Study guide: a nanobody against a Myb-like domain

The target is a Myb-like domain-containing protein from Lactococcus; the sequence shown may be one domain of it. The binder is a nanobody, numbered sequentially along the chain.

Target sequence: MASRTRRKTEAGMTYRNWDESEEKKLYELSTKGFSDSEISLMIDRSVSAIANRRYFLRERGDWDKIAEGGDEI

Starting parent sequence: QVQLAESGGGLVQAGGSLRLSCAASGRTSSIVLMGWFRQAPGKERDFVAGIRVDSGRTYYADSVKGRFTITRDNYKNTLYLQMDSLKPEDTAVYYCKGITYDIRTGDYDAVWGQGTLVTVSS

Computed backbone of the complex, before any changes:
Amino acid sequence: MASRTRRKTEAGMTYRNWDESEEKKLYELSTKGFSDSEISLMIDRSVSAIANRRYFLRERGDWDKIAEGGDEI
Amino acid sequence: QVQLAESGGGLVQAGGSLRLSCAASGRTSSIVLMGWFRQAPGKERDFVAGIRVDSGRTYYADSVKGRFTITRDNYKNTLYLQMDSLKPEDTAVYYCKGITYDIRTGDYDAVWGQGTLVTVSS
Repeated sequence: MASRTRRKTEAGMTYRNWDESEEKKLYELSTKGFSDSEISLMIDRSVSAIANRRYFLRERGDWDKIAEGGDEI
Repeated sequence: QVQLAESGGGLVQAGGSLRLSCAASGRTSSIVLMGWFRQAPGKERDFVAGIRVDSGRTYYADSVKGRFTITRDNYKNTLYLQMDSLKPEDTAVYYCKGITYDIRTGDYDAVWGQGTLVTVSS
């Protein structure tokens, strides 16, 4: 099963790692033109977390690869 | 498909209240999120409030937090926006929006209502 690592940060805040299904939702909703506020509600992550994750994936060159990770044979 | 129809807009004095309604019809079981947007003259359409259908979790723009309340009647498939303590800057056309998900294709889509005008006079 997919393993999630959760790290405590300063002041007791909880950090939650992104899993593959969340990243697929982020990609699909972004490419369909939904606002970050709507995506925040759909994924249950802050607007800043969404913007930061999108930026990170683009900088690694992984953003467009998310669409290719589906049920291709 | 899904159709959305807003109602309840009108003219109100500052400090007053209005309740907007948005009736959803058609394949309403495909709706996963509903929300309100508004567009003032010469401005872009801005997010106001949203609600997740499955959990009832809500989110509000800072400019309306504490004054507006979004609710949904699951039996009637009707979305509401209770707008209290209205200000002239709340004047806009208010749009209902639904986000649909097709479990067969994995696709998300958007549907919009035609809008209802709210005018807040000083």

Every structure and every binding outcome below is computed by a model; none has been measured.

1. Q: In CDR2, the binder's Tyr59 packs against the target's Ser37 and Leu41. In CDR3, Asp102 has no steady target contact, and Asp107 sits near the target's Glu28, a like charge. Would the Y59L, D102N, D107E variant be predicted to engage the target better than the parent sequence?
A: Yes, it is predicted to bind far better, and all three substitutions carry forward. Leu59 keeps both contacts, Asn102 still has none, and Glu107 only grazes Lys32. Leucine's nonpolar side chain may suit Leu41 better, but the trial cannot divide the credit.

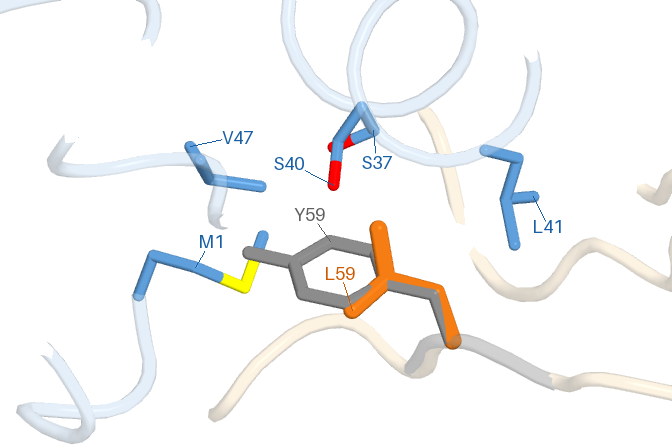
Y59L with the target's Met1, Ser37, Ser40, Leu41 and Val47: old side chain gray, new one orange, target residues blue, and the old binder laid onto the new pose. These views use one predicted model apiece and draw its polar contacts as dashes; a bond that most other predictions lack is treated as absent in the text.

2. Q: Arg52 in CDR2 hydrogen-bonds through its side chain to the backbone of the target's Leu41, while Ile99 in CDR3 packs on Phe34, Glu38 and Met42. Is R52F with I99M likely to strengthen predicted binding?
A: No, it probably weakens it greatly, so the parent sequence stays. The model gives no trustworthy placement for the variant, and its new contacts cannot be read. Phenylalanine lacks arginine's positive charge, which may matter here, though I99M could share the blame.

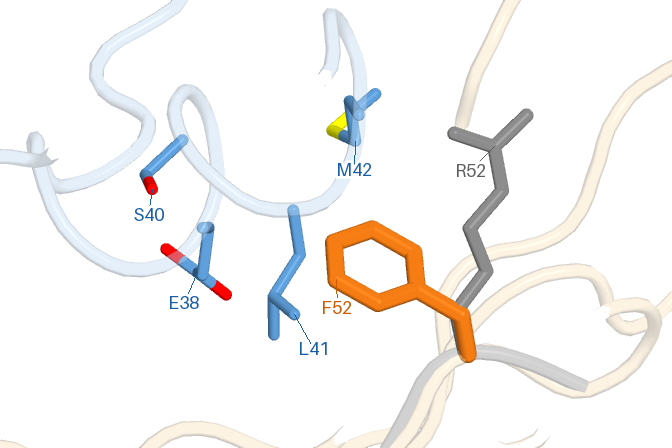
R52F near the target's Glu38, Ser40, Leu41 and Met42, with the variant laid onto the earlier design's pose.

3. Q: Arg57 in CDR2 packs on the target's Leu41 and forms a salt bridge with Asp44; Ile99 packs on Phe34, Glu38 and Met42. Does the R57Y, I99Y variant represent a predicted improvement in binding?
A: No, a regression is predicted, and the parent sequence is kept. Tyr57 still packs on Leu41 but has no charge to pair with Asp44, a likely cost. Tyr99 holds all three of isoleucine's contacts and adds a hydrogen bond to Glu38. Elsewhere, the binder's Phe47 gains Leu41 while Lys97 stops packing on Glu38.

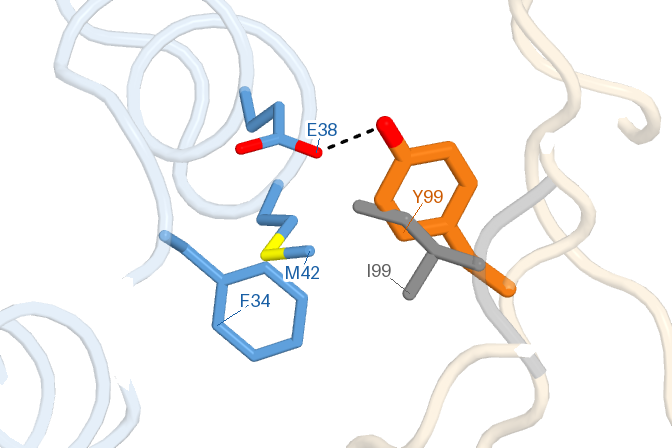
I99Y near the target's Phe34, Glu38 and Met42.

4. Q: Leu59 packs on the target's Ser37 and Leu41, and Ile99 on Phe34, Glu38 and Met42. Would the L59Q, I99K variant be predicted to be preferred over the parent sequence?
A: No, the parent sequence is predicted to bind better and remains in place. Gln59 keeps Leu41 and gains a hydrogen bond to Ser40, but Lys99 reaches only Phe34. Putting polar or charged groups where nonpolar ones sat is a plausible cause; the two substitutions are not separated.

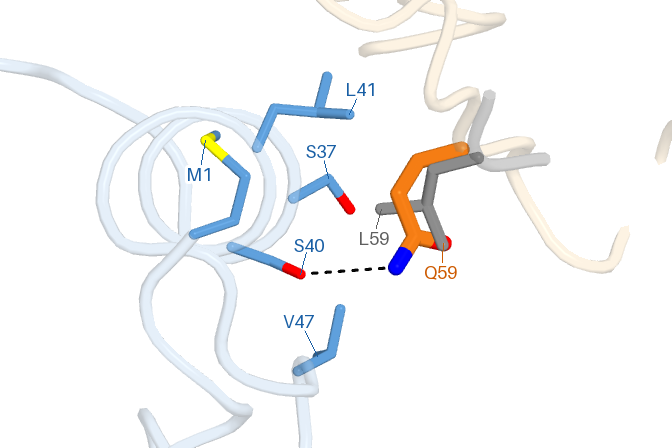
L59Q near the target's Met1, Ser37, Ser40, Leu41 and Val47.

5. Q: Leu33 in CDR1 packs on the target's Leu41, Gly50 in CDR2 lightly touches it, and Arg52's side chain hydrogen-bonds to its backbone. Is the combination L33Y, G50A, R52P likely to strengthen predicted binding?
A: No, it probably weakens it greatly, and nothing carries forward. No reliable pose emerges, so the new contacts are unknown. Proline at 52 removes both the charge and the hydrogen-bonding side chain, one possible reason among three changes.

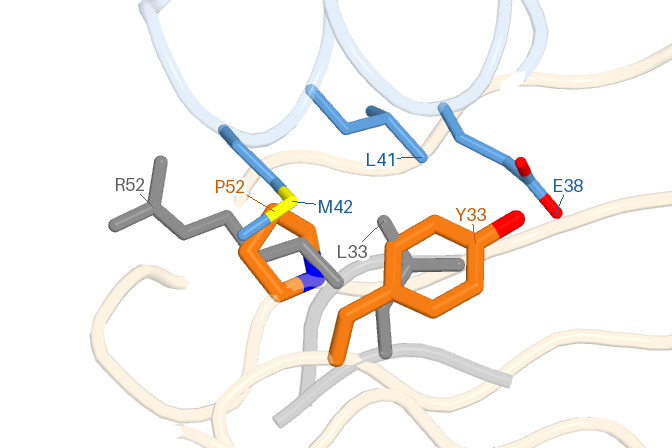
L33Y and R52P near the target's Glu38, Leu41 and Met42.

6. Q: Leu33 packs on the target's Leu41, and Tyr108 in CDR3 packs on Leu29, Phe34 and Met42. Does the L33Y, Y108K variant represent a predicted improvement?
A: No, a large regression is predicted, so the parent sequence stands. The modelled placement is too uncertain to read contacts from. Lysine swaps an aromatic ring for a charged chain among largely nonpolar neighbors, which may hurt, but L33Y changes alongside it.

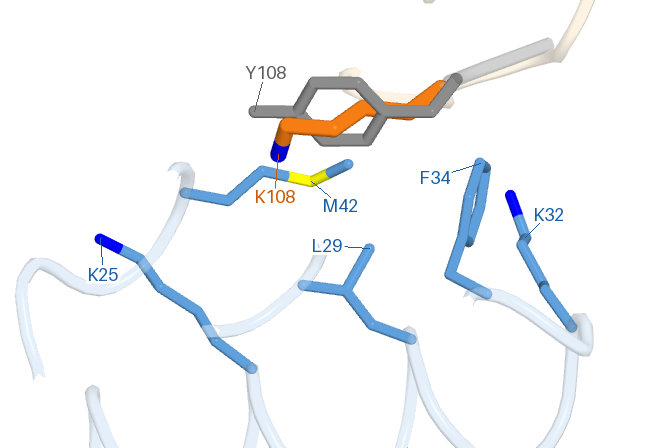
Y108K near the target's Lys25, Leu29, Lys32, Phe34 and Met42.

7. Q: Leu59 packs on the target's Ser37 and Leu41; Tyr108 packs on Leu29, Phe34 and Met42. Would the L59Y, Y108F variant be predicted to engage the target better than the parent sequence?
A: No, the parent sequence is predicted to bind far better and is retained. The variant's pose cannot be trusted. Phenylalanine keeps the aromatic ring and loses only the hydroxyl, while L59Y restores the starting residue. The parent's contacts do not show which change does the damage.

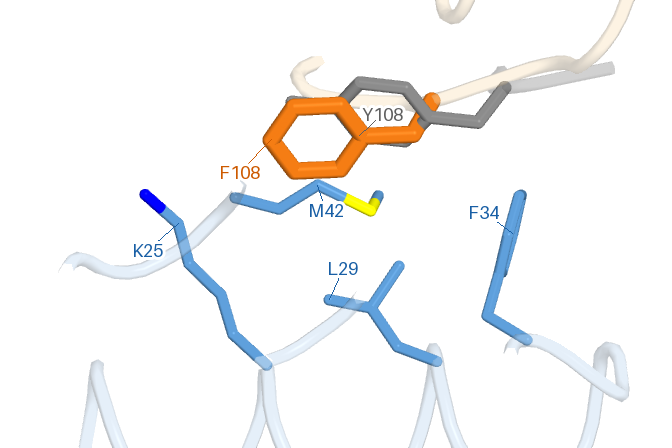
Y108F near the target's Lys25, Leu29, Phe34 and Met42.

8. Q: Thr58 in CDR2 lightly touches the target's Leu41, while Ile99 packs on Phe34, Glu38 and Met42. Is T58L with I99N likely to strengthen predicted binding?
A: No, it probably weakens it, and the parent sequence continues. Leu58 makes the same light contact as threonine. Asn99 packs on Phe34 and hydrogen-bonds to Glu38 but no longer packs on Met42. Its smaller, polar side chain may fill this nonpolar spot less well.

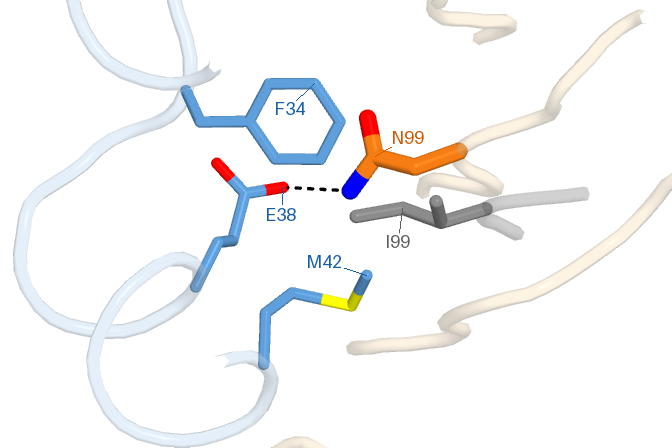
I99N near the target's Phe34, Glu38 and Met42.

9. Q: Leu33 packs on the target's Leu41, Leu59 on Ser37 and Leu41, and Lys97 in CDR3 both packs on Glu38 and forms a salt bridge with it. Does the L33V, L59Y, K97G variant represent a predicted improvement?
A: No, a large regression is predicted, and all three substitutions are dropped. The model does not settle on a dependable arrangement. Glycine has no side chain to pair with Glu38, so losing that charge is a plausible contributor, though not an isolated one.

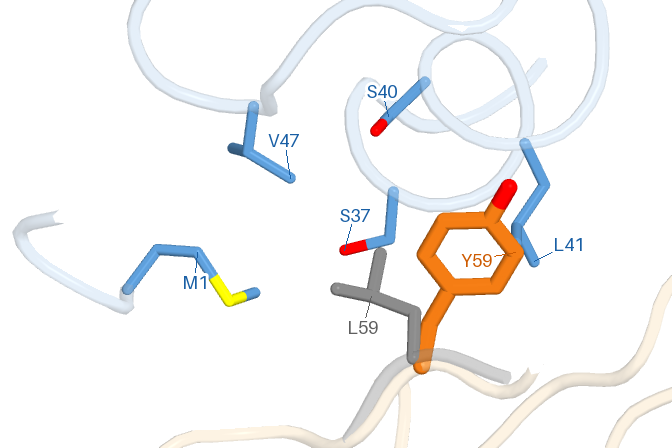
L59Y near the target's Met1, Ser37, Ser40, Leu41 and Val47, with the variant laid onto the earlier design's pose.

10. Q: Leu33 packs on the target's Leu41, and Arg52's side chain hydrogen-bonds to that residue's backbone. Would the L33M, R52F variant be predicted to be preferred over the parent sequence?
A: No, the parent sequence is predicted to bind better and stays. Met33 packs on Glu38 as well as Leu41, Phe52 packs on Met42, and Arg57's side chain gains a hydrogen bond to Leu41's backbone. Despite these gains, losing the positive charge at 52 may cost more.

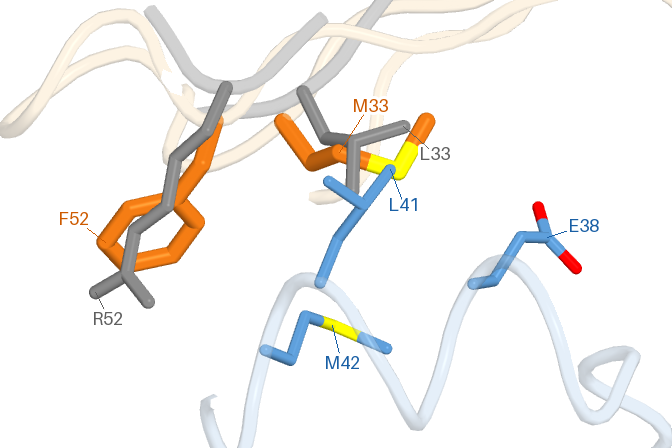
L33M and R52F near the target's Glu38, Leu41 and Met42.

11. Q: Val32 in CDR1 has no steady target contact, and Arg52's side chain hydrogen-bonds to the backbone of the target's Leu41. Is V32M with R52K likely to strengthen predicted binding?
A: Yes, likely; both substitutions join the parent sequence. Met32 and Lys52 each pack on Met42, and Glu107 gains a salt bridge with Lys32. Methionine's longer nonpolar chain may help reach Met42, while lysine keeps the positive charge at 52. Their separate effects are unknown.

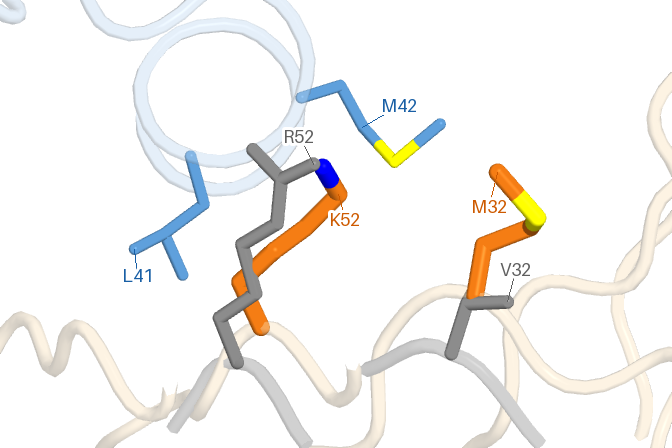
R52K and V32M near the target's Leu41 and Met42.

12. Q: Leu33 now packs on the target's Glu38, Leu41 and Met42. Arg57 packs on Leu41 and Asp44, forms a salt bridge with Asp44, and hydrogen-bonds through its side chain to the backbones of Ser40 and Leu41. Does the L33I, R57Y variant represent a predicted improvement?
A: No, a large regression is predicted, so the parent sequence holds. Ile33 loses Glu38, and Tyr57 keeps only Leu41. Lys52 takes up a salt bridge with Asp44 but leaves Met42, as does Met32. Tyrosine's lack of positive charge is a likely factor.

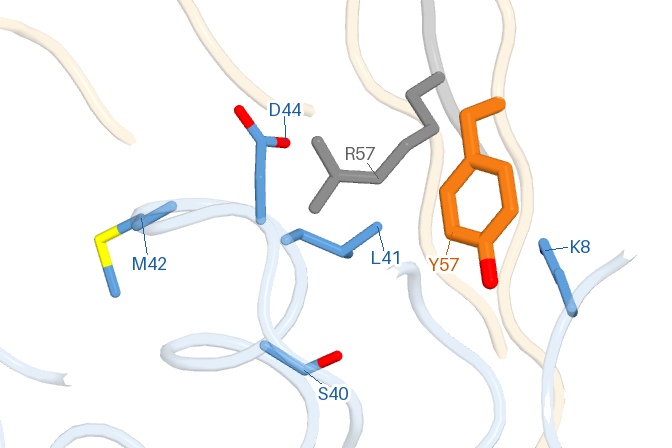
R57Y near the target's Lys8, Ser40, Leu41, Met42 and Asp44.

13. Q: The same two residues change again: Leu33, packing on the target's Glu38, Leu41 and Met42, and Arg57, with its Asp44 salt bridge, its packing on Leu41 and Asp44, and its hydrogen bonds to the Ser40 and Leu41 backbones. Would the L33P, R57S variant be predicted to engage the target better?
A: No, the parent sequence is predicted to bind far better and is kept. Pro33 packs only on Met42, and Ser57 just brushes Leu41. Lys52 again pairs with Asp44 but stops packing on Met42. Serine is short and uncharged, so it probably cannot replace arginine.

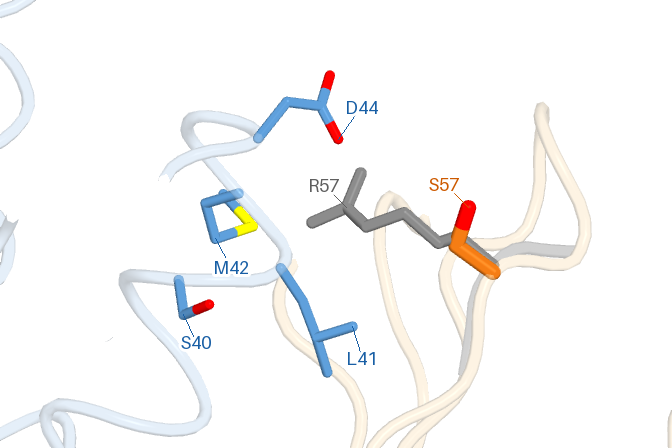
R57S near the target's Ser40, Leu41, Met42 and Asp44.

14. Q: Leu33 packs on the target's Glu38, Leu41 and Met42, and Ala110 in CDR3 packs on Phe34. Is L33A with A110H likely to strengthen predicted binding?
A: Yes, likely; both substitutions enter the parent sequence. Ala33 makes only light contact with Leu41 and Met42. His110 keeps Phe34 and adds a side-chain hydrogen bond to Lys32's backbone, a plausible source of the gain. Lys52 also gains Leu41, while Leu59 loses it and Lys97 loses Phe34. The pair is not separated.

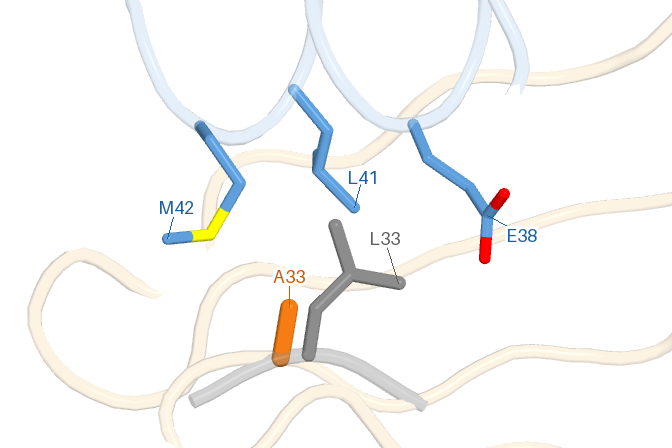
L33A near the target's Glu38, Leu41 and Met42.

15. Q: In CDR3, Lys97 packs on and forms a salt bridge with the target's Glu38, Tyr108 packs on Lys25, Leu29, Phe34 and Met42, and Asp109 forms a salt bridge with Lys32. Does the K97L, Y108D, D109N variant represent a predicted improvement?
A: No, a large regression is predicted, and the parent sequence is unchanged. No credible pose is available for the variant. Leu97 and Asn109 lack the charges behind two salt bridges, and Asp108 lacks an aromatic ring; any of these losses could contribute.

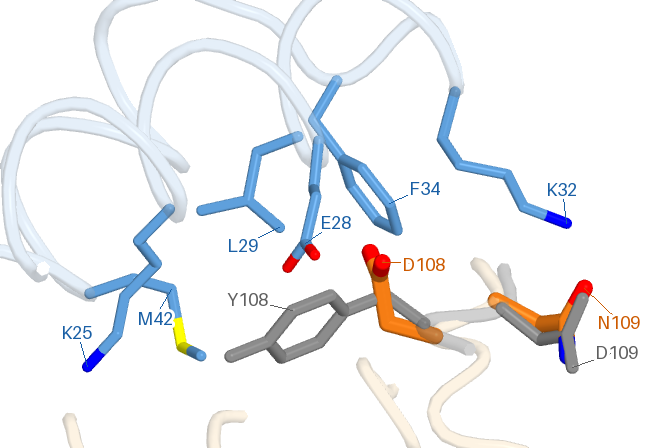
Y108D and D109N near the target's Lys25, Glu28, Leu29, Lys32, Phe34 and Met42, with the variant laid onto the earlier design's pose.

16. Q: Lys97 packs on and forms a salt bridge with the target's Glu38; Asp109 forms one with Lys32. Would the K97L, D109T variant be predicted to be preferred over the parent sequence?
A: No, the parent sequence is predicted to bind far better and remains. Leu97 still packs on Glu38 and Thr109 lightly touches Phe34, but both salt bridges are gone, the likeliest reason. His110's hydrogen bond also moves from Lys32's backbone to Glu38.

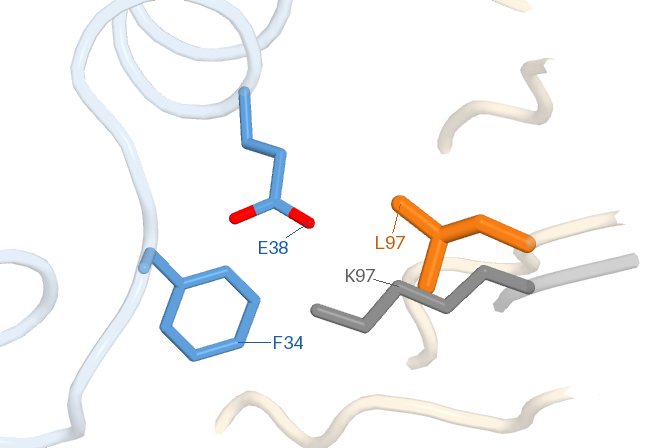
K97L near the target's Phe34 and Glu38.

17. Q: Ile51 in CDR2 lightly touches the target's Leu41. His110 packs on Phe34 and hydrogen-bonds through its side chain to Lys32's backbone. Is I51Q with H110L likely to strengthen predicted binding?
A: No, it probably weakens it greatly, and neither substitution is kept. Gln51 retains the light contact. Leu110 still packs on Phe34 but cannot make the hydrogen bond, a plausible cost. Tyr108 also loses Phe34, while Lys97 gains it.

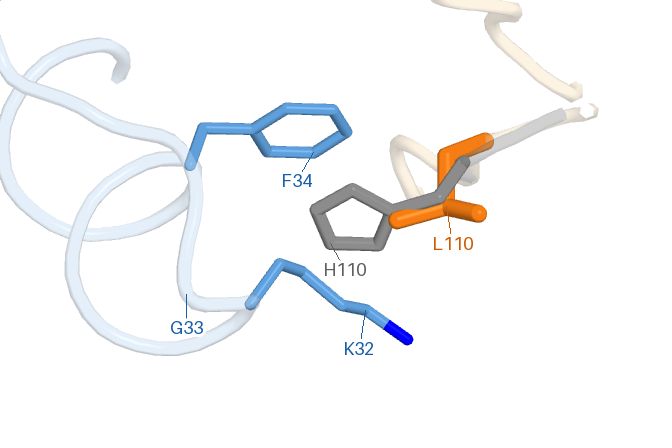
H110L near the target's Lys32, Gly33 and Phe34.

18. Q: Lys52 packs on the target's Leu41 and Met42, Ile99 on Phe34, Glu38 and Met42, and Glu107 forms a salt bridge with Lys32. Does the K52I, I99V, E107K variant represent a predicted improvement?
A: No, a large regression is predicted, and the parent sequence stays. The variant's contacts cannot be read with confidence. Lys107 would place a positive charge where a negative one paired with Lys32, so repulsion may contribute, alongside the other two changes.

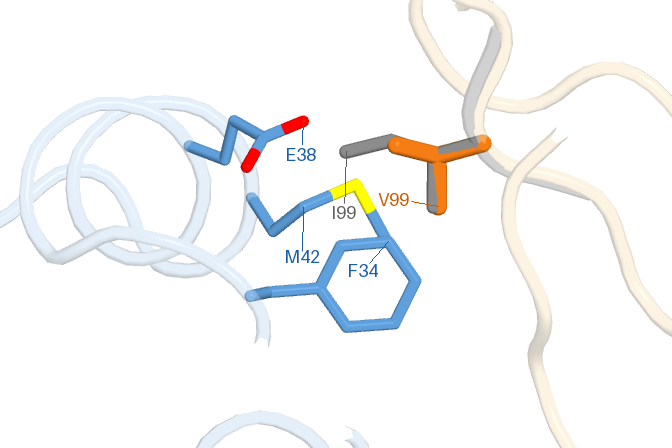
I99V near the target's Phe34, Glu38 and Met42, with the variant laid onto the earlier design's pose.

The overall best is the variant from trial 14, predicted to bind far better than the starting sequence. It carries V32M, L33A, R52K, Y59L, D102N, D107E and A110H.

Final sequence: QVQLAESGGGLVQAGGSLRLSCAASGRTSSIMAMGWFRQAPGKERDFVAGIKVDSGRTLYADSVKGRFTITRDNYKNTLYLQMDSLKPEDTAVYYCKGITYNIRTGEYDHVWGQGTLVTVSS

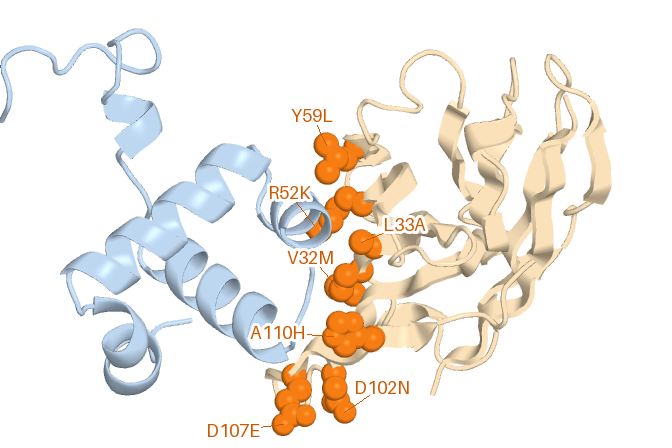
The whole final complex, with the target pale blue, the binder pale orange, and side chains that differ from the start shown as orange spheres.

What this target wants from a binder, as far as the predictions show, is nonpolar packing framed by matched charges. Around Phe34, Leu41 and Met42, they favor Tyr108, Ile99 and Met32. Every tested replacement of Tyr108 or Ile99 came in a losing variant, always with other changes. Leu59 is favored over tyrosine or glutamine, again with that doubt.

The charges should oppose the target's own: positive Arg57 toward Asp44, positive Lys97 toward Glu38, and negative Glu107 and Asp109 toward Lys32. Variants that removed or reversed these charges all fared worse. Position 52 appears to want a positive side chain, since arginine and lysine appear in the leading designs while phenylalanine, proline and isoleucine appear only in losing ones.

His110 is favored for pairing ring packing with a hydrogen bond, though its gain arrived with Ala33. Position 33 stays unclear: alanine came with an improvement, while tyrosine, valine, methionine, isoleucine and proline did not, and contacts alone do not explain why.